Designing a helical minibinder for a T9SS sorting domain protein

How can a pair of helices grip a surface of strands and loops where aromatic and aliphatic side chains lie among charged and polar ones? Burying the greasy groups is favorable, but any polar group buried with them needs a partner to replace the water it loses. The target posing this problem is a T9SS type A sorting domain-containing protein from the Bacteroidota/Chlorobiota group.

Target sequence: MLKENWTPGTGWNNYVFRIYVYNENYNWTEKLTQLWDGSVWKNYFRHLATWLDPVMVEEKQLISNSYYLFNNYPNPFNPSTVISYQLPVTGFVTLKIYDVLGNEVATLVNEEKPAGKYEVEFNATNLPSGTYFYSMTADGFSKTNKMIVIK

Starting binder, 64 residues: MTKEEKAEELITKIEIRNFIAQHLIEVIRTQKLSKEERKKKQEQVRELIKVIRKLKKELKKVMQ

In silico complex, binder last:
């Protein structure tokens, strides 16, 4: 049993282990994915990322050099909220909404975006009240947050 | 889709469901729930675990 007797506080992450190497700007440059095969941890994937260094001429730049998925606002919400995110480089972004069973109920972003900060409106008129999850992926970055729909 | 792309897709699906399951278990542990609410959330956790197991089997096949 691969933890068929789930124990509170231990979680399910003991099957996948990820090691990130970060540069001075806190952007990962190497991601090593290890999987447990039943007896040992094995290296399966190594991803290398090259980030464009910002061209700093002497001014204080407000350009963010990291991925970020912000908490949505308002939260709870009825029927609309705004989800904000940030890209340090051009890349393919997905932003998807999931229910409590992990079913995808909406796709808000599924395209290449230049570096920058973004806001996306989500309208939950056709969803029942409850807890939902939004998940961003881009170039090896992954983050999931929780939001609450009220009716 | 490459072998690596398929594996990353499956890993992402597992991670999302694990995040949700951890949230539901925390709710069950910390909140005052009616008998019916508790049963519903416990069933949701069991369903997530079932799907996670299926996805892990699928991932093993891709890795072979």

Every structure and every effect on binding described here comes from computation, not from measurement. Each mutant is made from, and compared with, the parent, meaning the best design up to that point. Mutations always refer to the binder.

1. Problem: What does R17I/F19Y/L59N do to the starting design? Solution: Predicted binding is reduced, and the mutant cannot be placed reliably. In helix 1 of the parent, R17 hydrogen-bonds to the backbone of target G102, and F19 lies against target F133 and T144. In helix 2, L59 touches target L35. Any of the three mutations could be responsible.

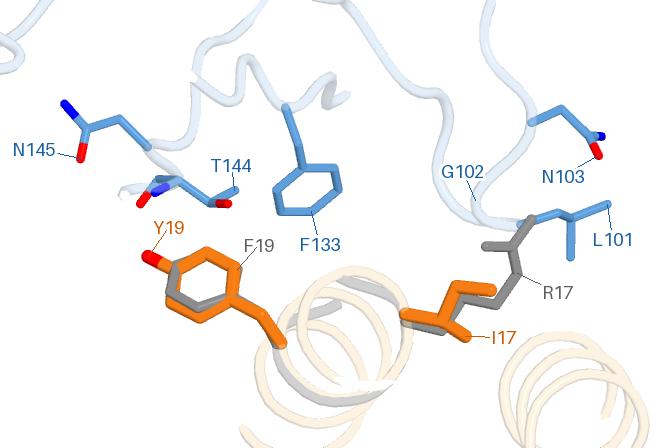
F19Y and R17I on the parent's pose near target G102, F133 and T144, with old side chains gray, new ones orange and target residues blue. Dashes in these pictures mark polar contacts in a single prediction; the text counts only contacts that most of the models share.

2. Problem: How does I20M/I25Y/K60F fare? Solution: It brings a large predicted loss, with no dependable pose. In helix 1, I20 sits against target V100 and F133, and I25 against target W6, while K60 in helix 2 only grazes target Y15. Reshaping either isoleucine might spoil a nonpolar fit, but the effects cannot be separated.

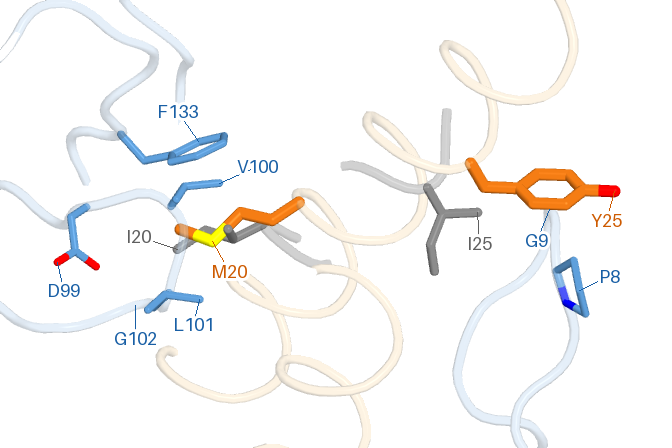
I20M and I25Y, with target P8, G9, V100 and F133.

3. Problem: What comes of M63L, at the end of helix 2? Solution: Predicted binding is essentially unchanged, and the parent stays. Leucine keeps methionine's contacts with target L35 and Y44 but misses F45, which binder I11 now touches. Either nonpolar side chain seems adequate.

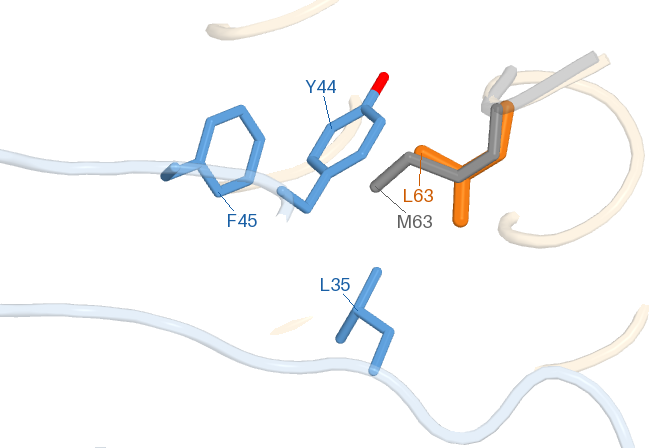
M63L beside target L35, Y44 and F45.

4. Problem: What is the effect of R17E in helix 1? Solution: Predicted binding falls sharply, and no trustworthy pose emerges. Arginine rests against target G102 and hydrogen-bonds to its backbone. Glutamate is shorter, oppositely charged and unable to donate a hydrogen bond to a backbone carbonyl, which probably explains the loss.

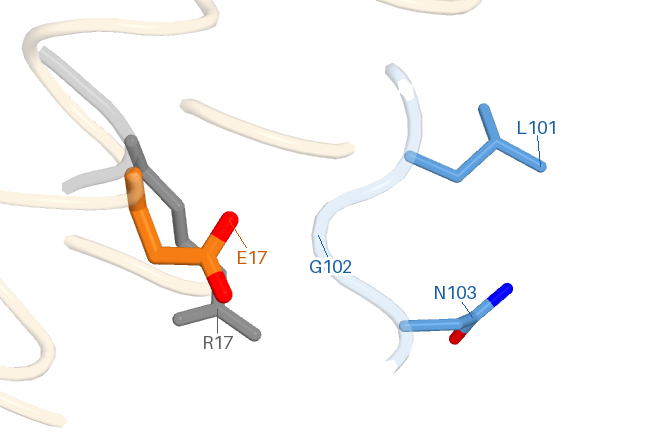
R17E beside target L101, G102 and N103.

5. Problem: What happens with K56I in helix 2? Solution: The result is a predicted loss. Lysine lies against target Y15, whereas isoleucine finds no lasting partner and the binder docks differently. Lysine's reach or charge may help set the orientation.

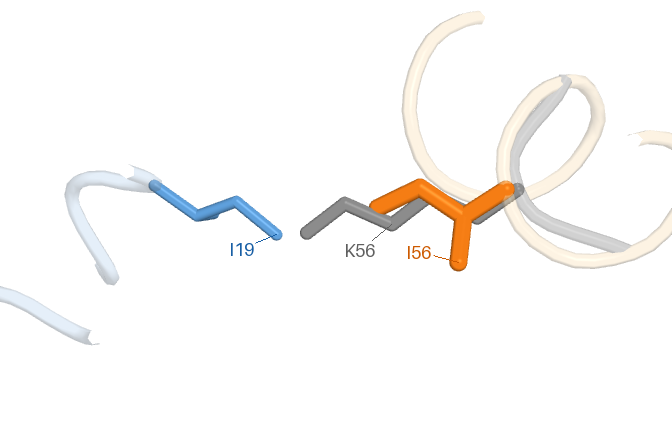
K56I near target I19, with the parent laid onto the mutant's pose.

6. Problem: How does the interface respond to L48T in helix 2? Solution: Predicted binding is reduced, and the pose becomes uncertain. Binder L48 meets target L101, a pairing of two greasy side chains. The smaller, more polar threonine probably covers that loop residue less well.

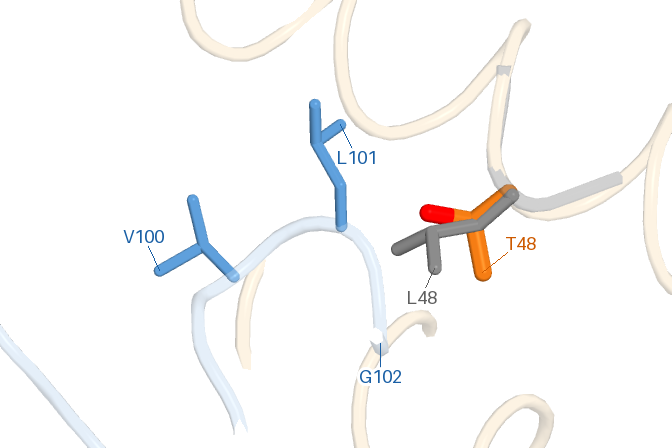
L48T on the parent's pose, beside target V100, L101 and G102.

7. Problem: What follows from I16V in helix 1? Solution: Predicted binding is improved, and this mutant becomes the parent. Valine keeps isoleucine's contact with target Y98, and binder E15 gains a hydrogen bond to target S142. Removing one carbon may let the helix settle better against the strands.

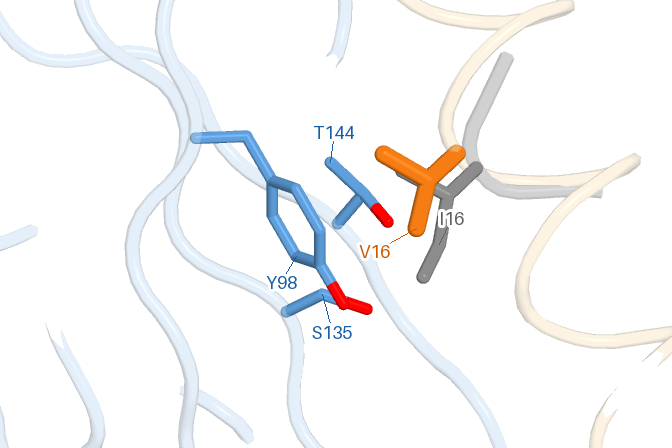
I16V among target Y98, S135 and T144.

8. Problem: What does I20V/I25T do in helix 1? Solution: A large predicted loss follows, and the binder has no reliable placement. In the parent, I20 contacts target V100 and F133, and I25 now contacts target W12. Both mutations remove nonpolar surface, so either or both may be to blame.

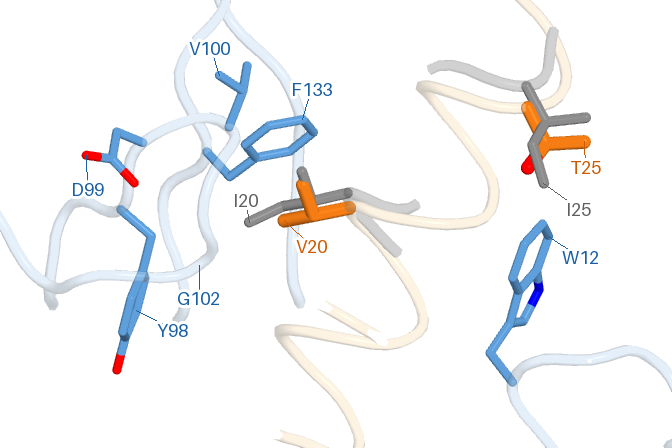
I20V and I25T, with target W12, V100 and F133.

9. Problem: How does L48F fare in helix 2? Solution: Predicted binding is reduced. Phenylalanine still touches target L101, but binder Q44 loses that residue and binder A21 loses target W12. The ring may crowd the interface. Together with L48T, this suggests that the position needs leucine's size as well as its greasiness.

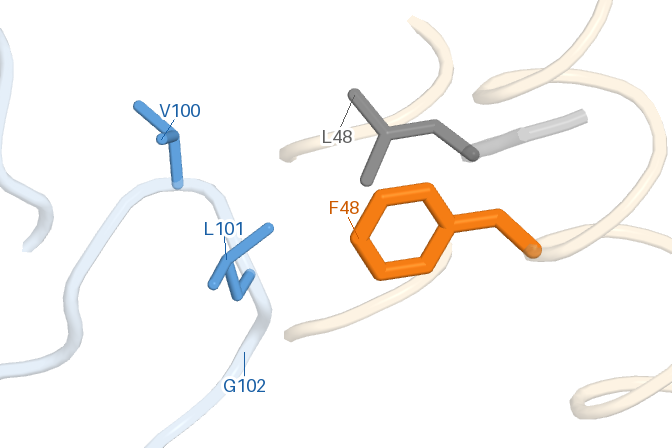
L48F beside target V100, L101 and G102.

10. Problem: What is the effect of H23Y in helix 1? Solution: It gives a predicted gain and is carried forward. Tyrosine meets the same target residues as histidine, T131, F133 and K146, and its larger ring may cover them better. The pose also shifts, bringing binder E47 against target L101 and separating binder A21 from target W12.

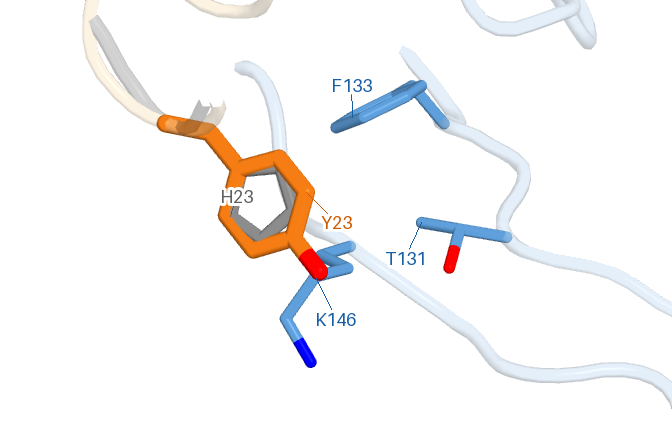
H23Y with target T131, F133 and K146, the parent laid onto the mutant's pose.

11. Problem: What comes of I11T/Q22N/E47Q? Solution: Predicted binding is improved, and all three mutations enter the parent. In helix 1, neither I11 nor Q22 has a stable contact beforehand. As the pose shifts, T11 hydrogen-bonds to target Y22 and N22 reaches target V55. In helix 2, Q47 retains glutamate's contact with target L101. The new contacts plausibly help, but this mutant cannot apportion the credit.

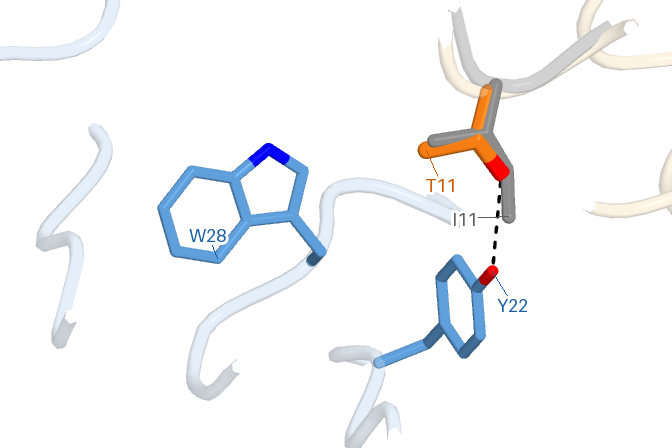
I11T near target Y22 and W28, with the parent laid onto the mutant's pose.

12. Problem: What happens with V16S in helix 1? Solution: Predicted binding drops steeply. Valine sits against target Y98, while serine only brushes Y98, S135 and T144. New contacts, from binder R17 to target Y98 and binder Q44 to target V100, do not compensate. Although valine outdoes isoleucine, serine seems too small and polar for this spot.

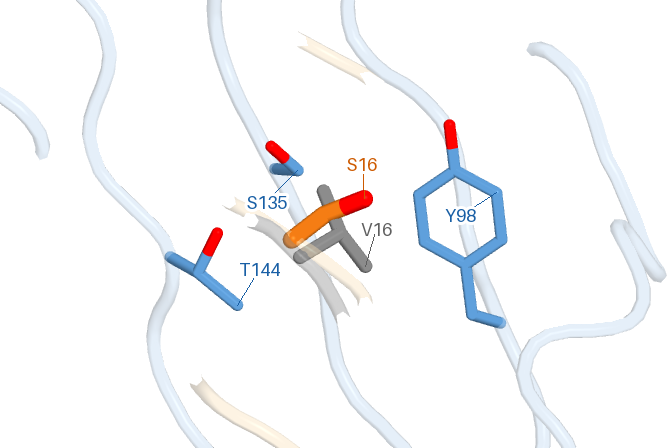
V16S among target Y98, S135 and T144.

13. Problem: What does K60E do in helix 2? Solution: It leads to a predicted loss. In the parent's present pose, K60 lies against target Y26, but glutamate holds no contact. The binder shifts, losing the salt bridge from its E8 to target R18 and the contact from its Q47 to target L101. Lysine's long, positively charged chain probably suits the tyrosine ring better.

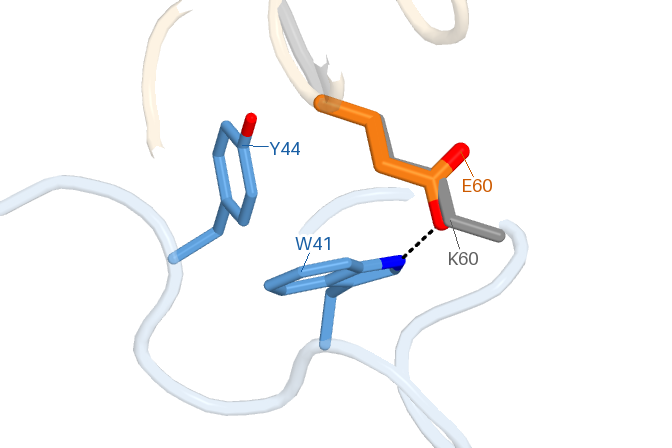
K60E near target W41 and Y44, with the parent laid onto the mutant's pose.

14. Problem: How does E4Q/E43S fare? Solution: There is a predicted gain, making this the new parent. Position 4, early in helix 1, touches target W6 before and after, and position 43 in helix 2 has no persistent contact in either form. Both mutations remove a negative charge, but the contacts do not explain the gain, and neither is tested alone.

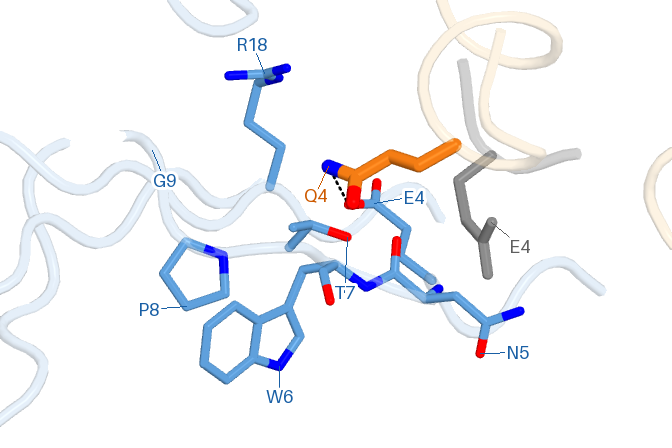
E4Q near target N5, W6, T7 and R18.

15. Problem: What follows from E8R/N22D/K56E? Solution: Predicted binding is reduced, and the binder takes another pose. In helix 1, R8 loses E8's contacts with target R18 and Y20, including the salt bridge to R18. D22 trades N22's contact with target V55 for salt bridges to target R18 and K31. In helix 2, the parent's K56 engages target N25, Y26, N27 and D53, whereas E56 merely skims target R46. The new salt bridges evidently fail to offset the combined cost.

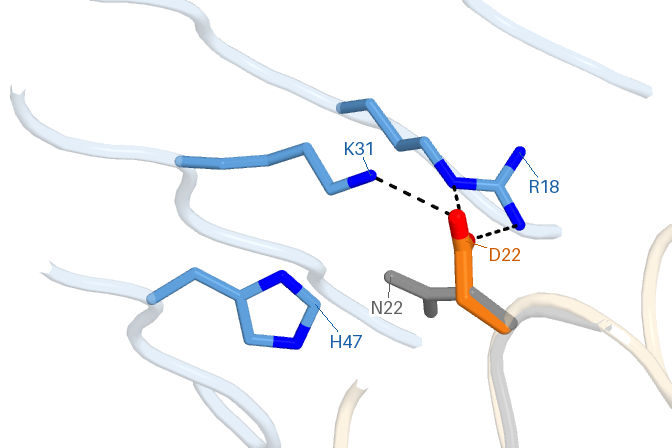
N22D near target R18, K31 and H47, with the parent laid onto the mutant's pose.

16. Problem: What is the effect of K56H in helix 2? Solution: The outcome is a predicted loss. Lysine lies along target N25 and Y26, hydrogen-bonds to the N25 backbone and to N27, and forms a salt bridge with D53. Histidine keeps none of this, and the binder docks differently. A shorter, mostly neutral ring probably cannot stand in for a far-reaching amine.

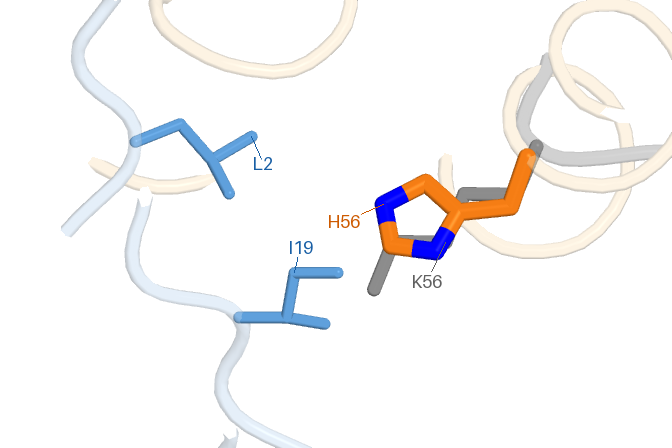
K56H near target L2 and I19, with the parent laid onto the mutant's pose.

17. Problem: How does the interface respond to Q44K in helix 2? Solution: Predicted binding is greatly reduced. Glutamine touches target L101, and lysine touches V100 as well, but binder Q4 loses target W6 and binder Q47 loses target L101. Placing a charge against this greasy loop may cost more than the added contact returns.

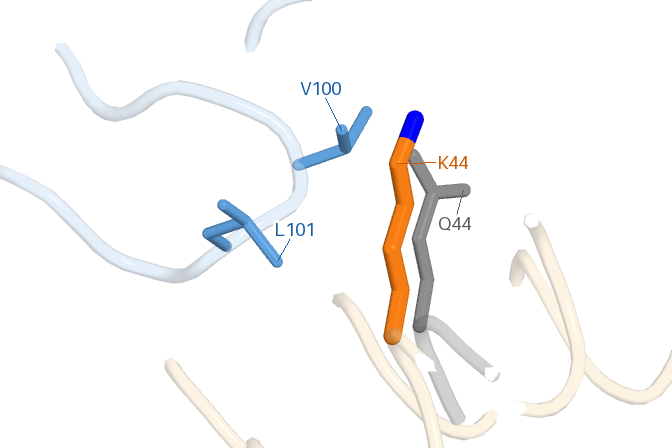
Q44K beside target V100 and L101.

18. Problem: What comes of K56N in helix 2? Solution: Predicted binding is reduced. The binder adopts a different pose, with asparagine against target I19 and lysine's links to target N25, Y26, N27 and D53 gone. Every mutant at this position changes the pose, suggesting that lysine's length and positive charge help orient the binder.

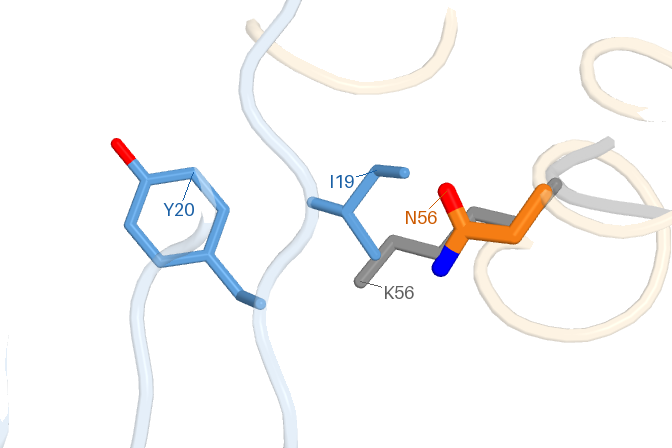
K56N near target I19 and Y20, with the parent laid onto the mutant's pose.

19. Problem: What does T11I, restoring the starting residue in helix 1, do? Solution: It produces a predicted loss. Threonine contacts target Y20 and Y22 and hydrogen-bonds to the latter, while isoleucine meets target V16 in a shifted pose. Binder Q4 and A7 reach target F45, and binder E15 pairs with target R18, but contacts with target W6, Y20 and T137 disappear. This single mutation supports a role for T11 in the earlier gain, probably through its hydroxyl.

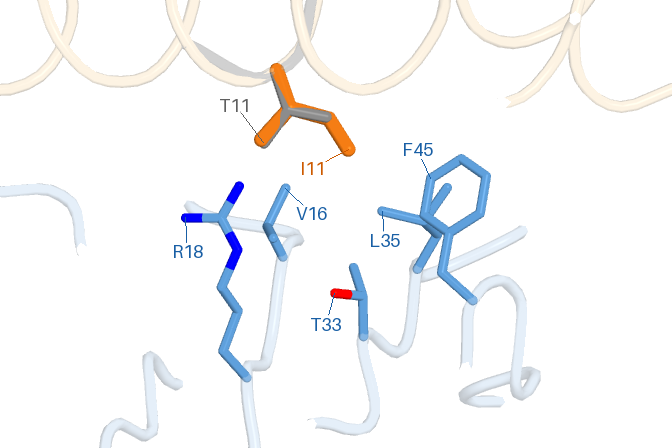
T11I near target V16, R18, L35 and F45, with the parent laid onto the mutant's pose.

The best design overall is mutant 14, which carries E4Q/I11T/I16V/Q22N/H23Y/E43S/E47Q. It shows a large predicted gain over the starting design, and its interface is modelled with confidence.

Final sequence: MTKQEKAEELTTKIEVRNFIANYLIEVIRTQKLSKEERKKKQSQVRQLIKVIRKLKKELKKVMQ

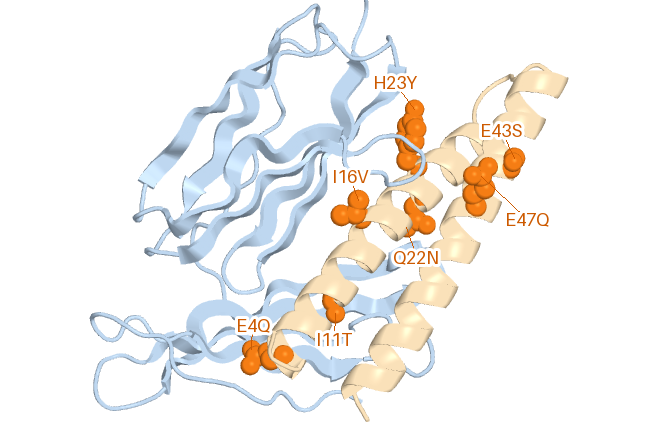
The final complex, with the target pale blue, the binder pale orange and side chains that differ from the start as orange spheres.

What does this target want from a binder? In helix 1, the predictions favor a nonpolar and aromatic core: a compact valine at 16 against target Y98, F19 and I20 around target F133, and tyrosine at 23 across target T131, F133 and K146. The evidence for F19 and I20 is less direct, since they change only alongside other positions. Polar groups with matching partners surround this core, notably binder R17 at the target G102 backbone and binder T11 at target Y22. The final model also pairs binder E8 with target R18 and binder E15 with target K31.

In helix 2, the predictions favor leucine at 48 and a neutral glutamine at 44 against target L101. They also favor lysine at 56, reaching target N25, N27 and D53, and lysine at 60, beside target Y26. Nonpolar binder L59 and M63 cover target Y22 and Y26.

The predictions argue against glutamate at 17 or 60, lysine at 44, serine at 16, isoleucine at 11, a smaller polar or bulkier aromatic residue at 48, and replacing K56. A new contact is no guarantee of a predicted gain, especially when it displaces others.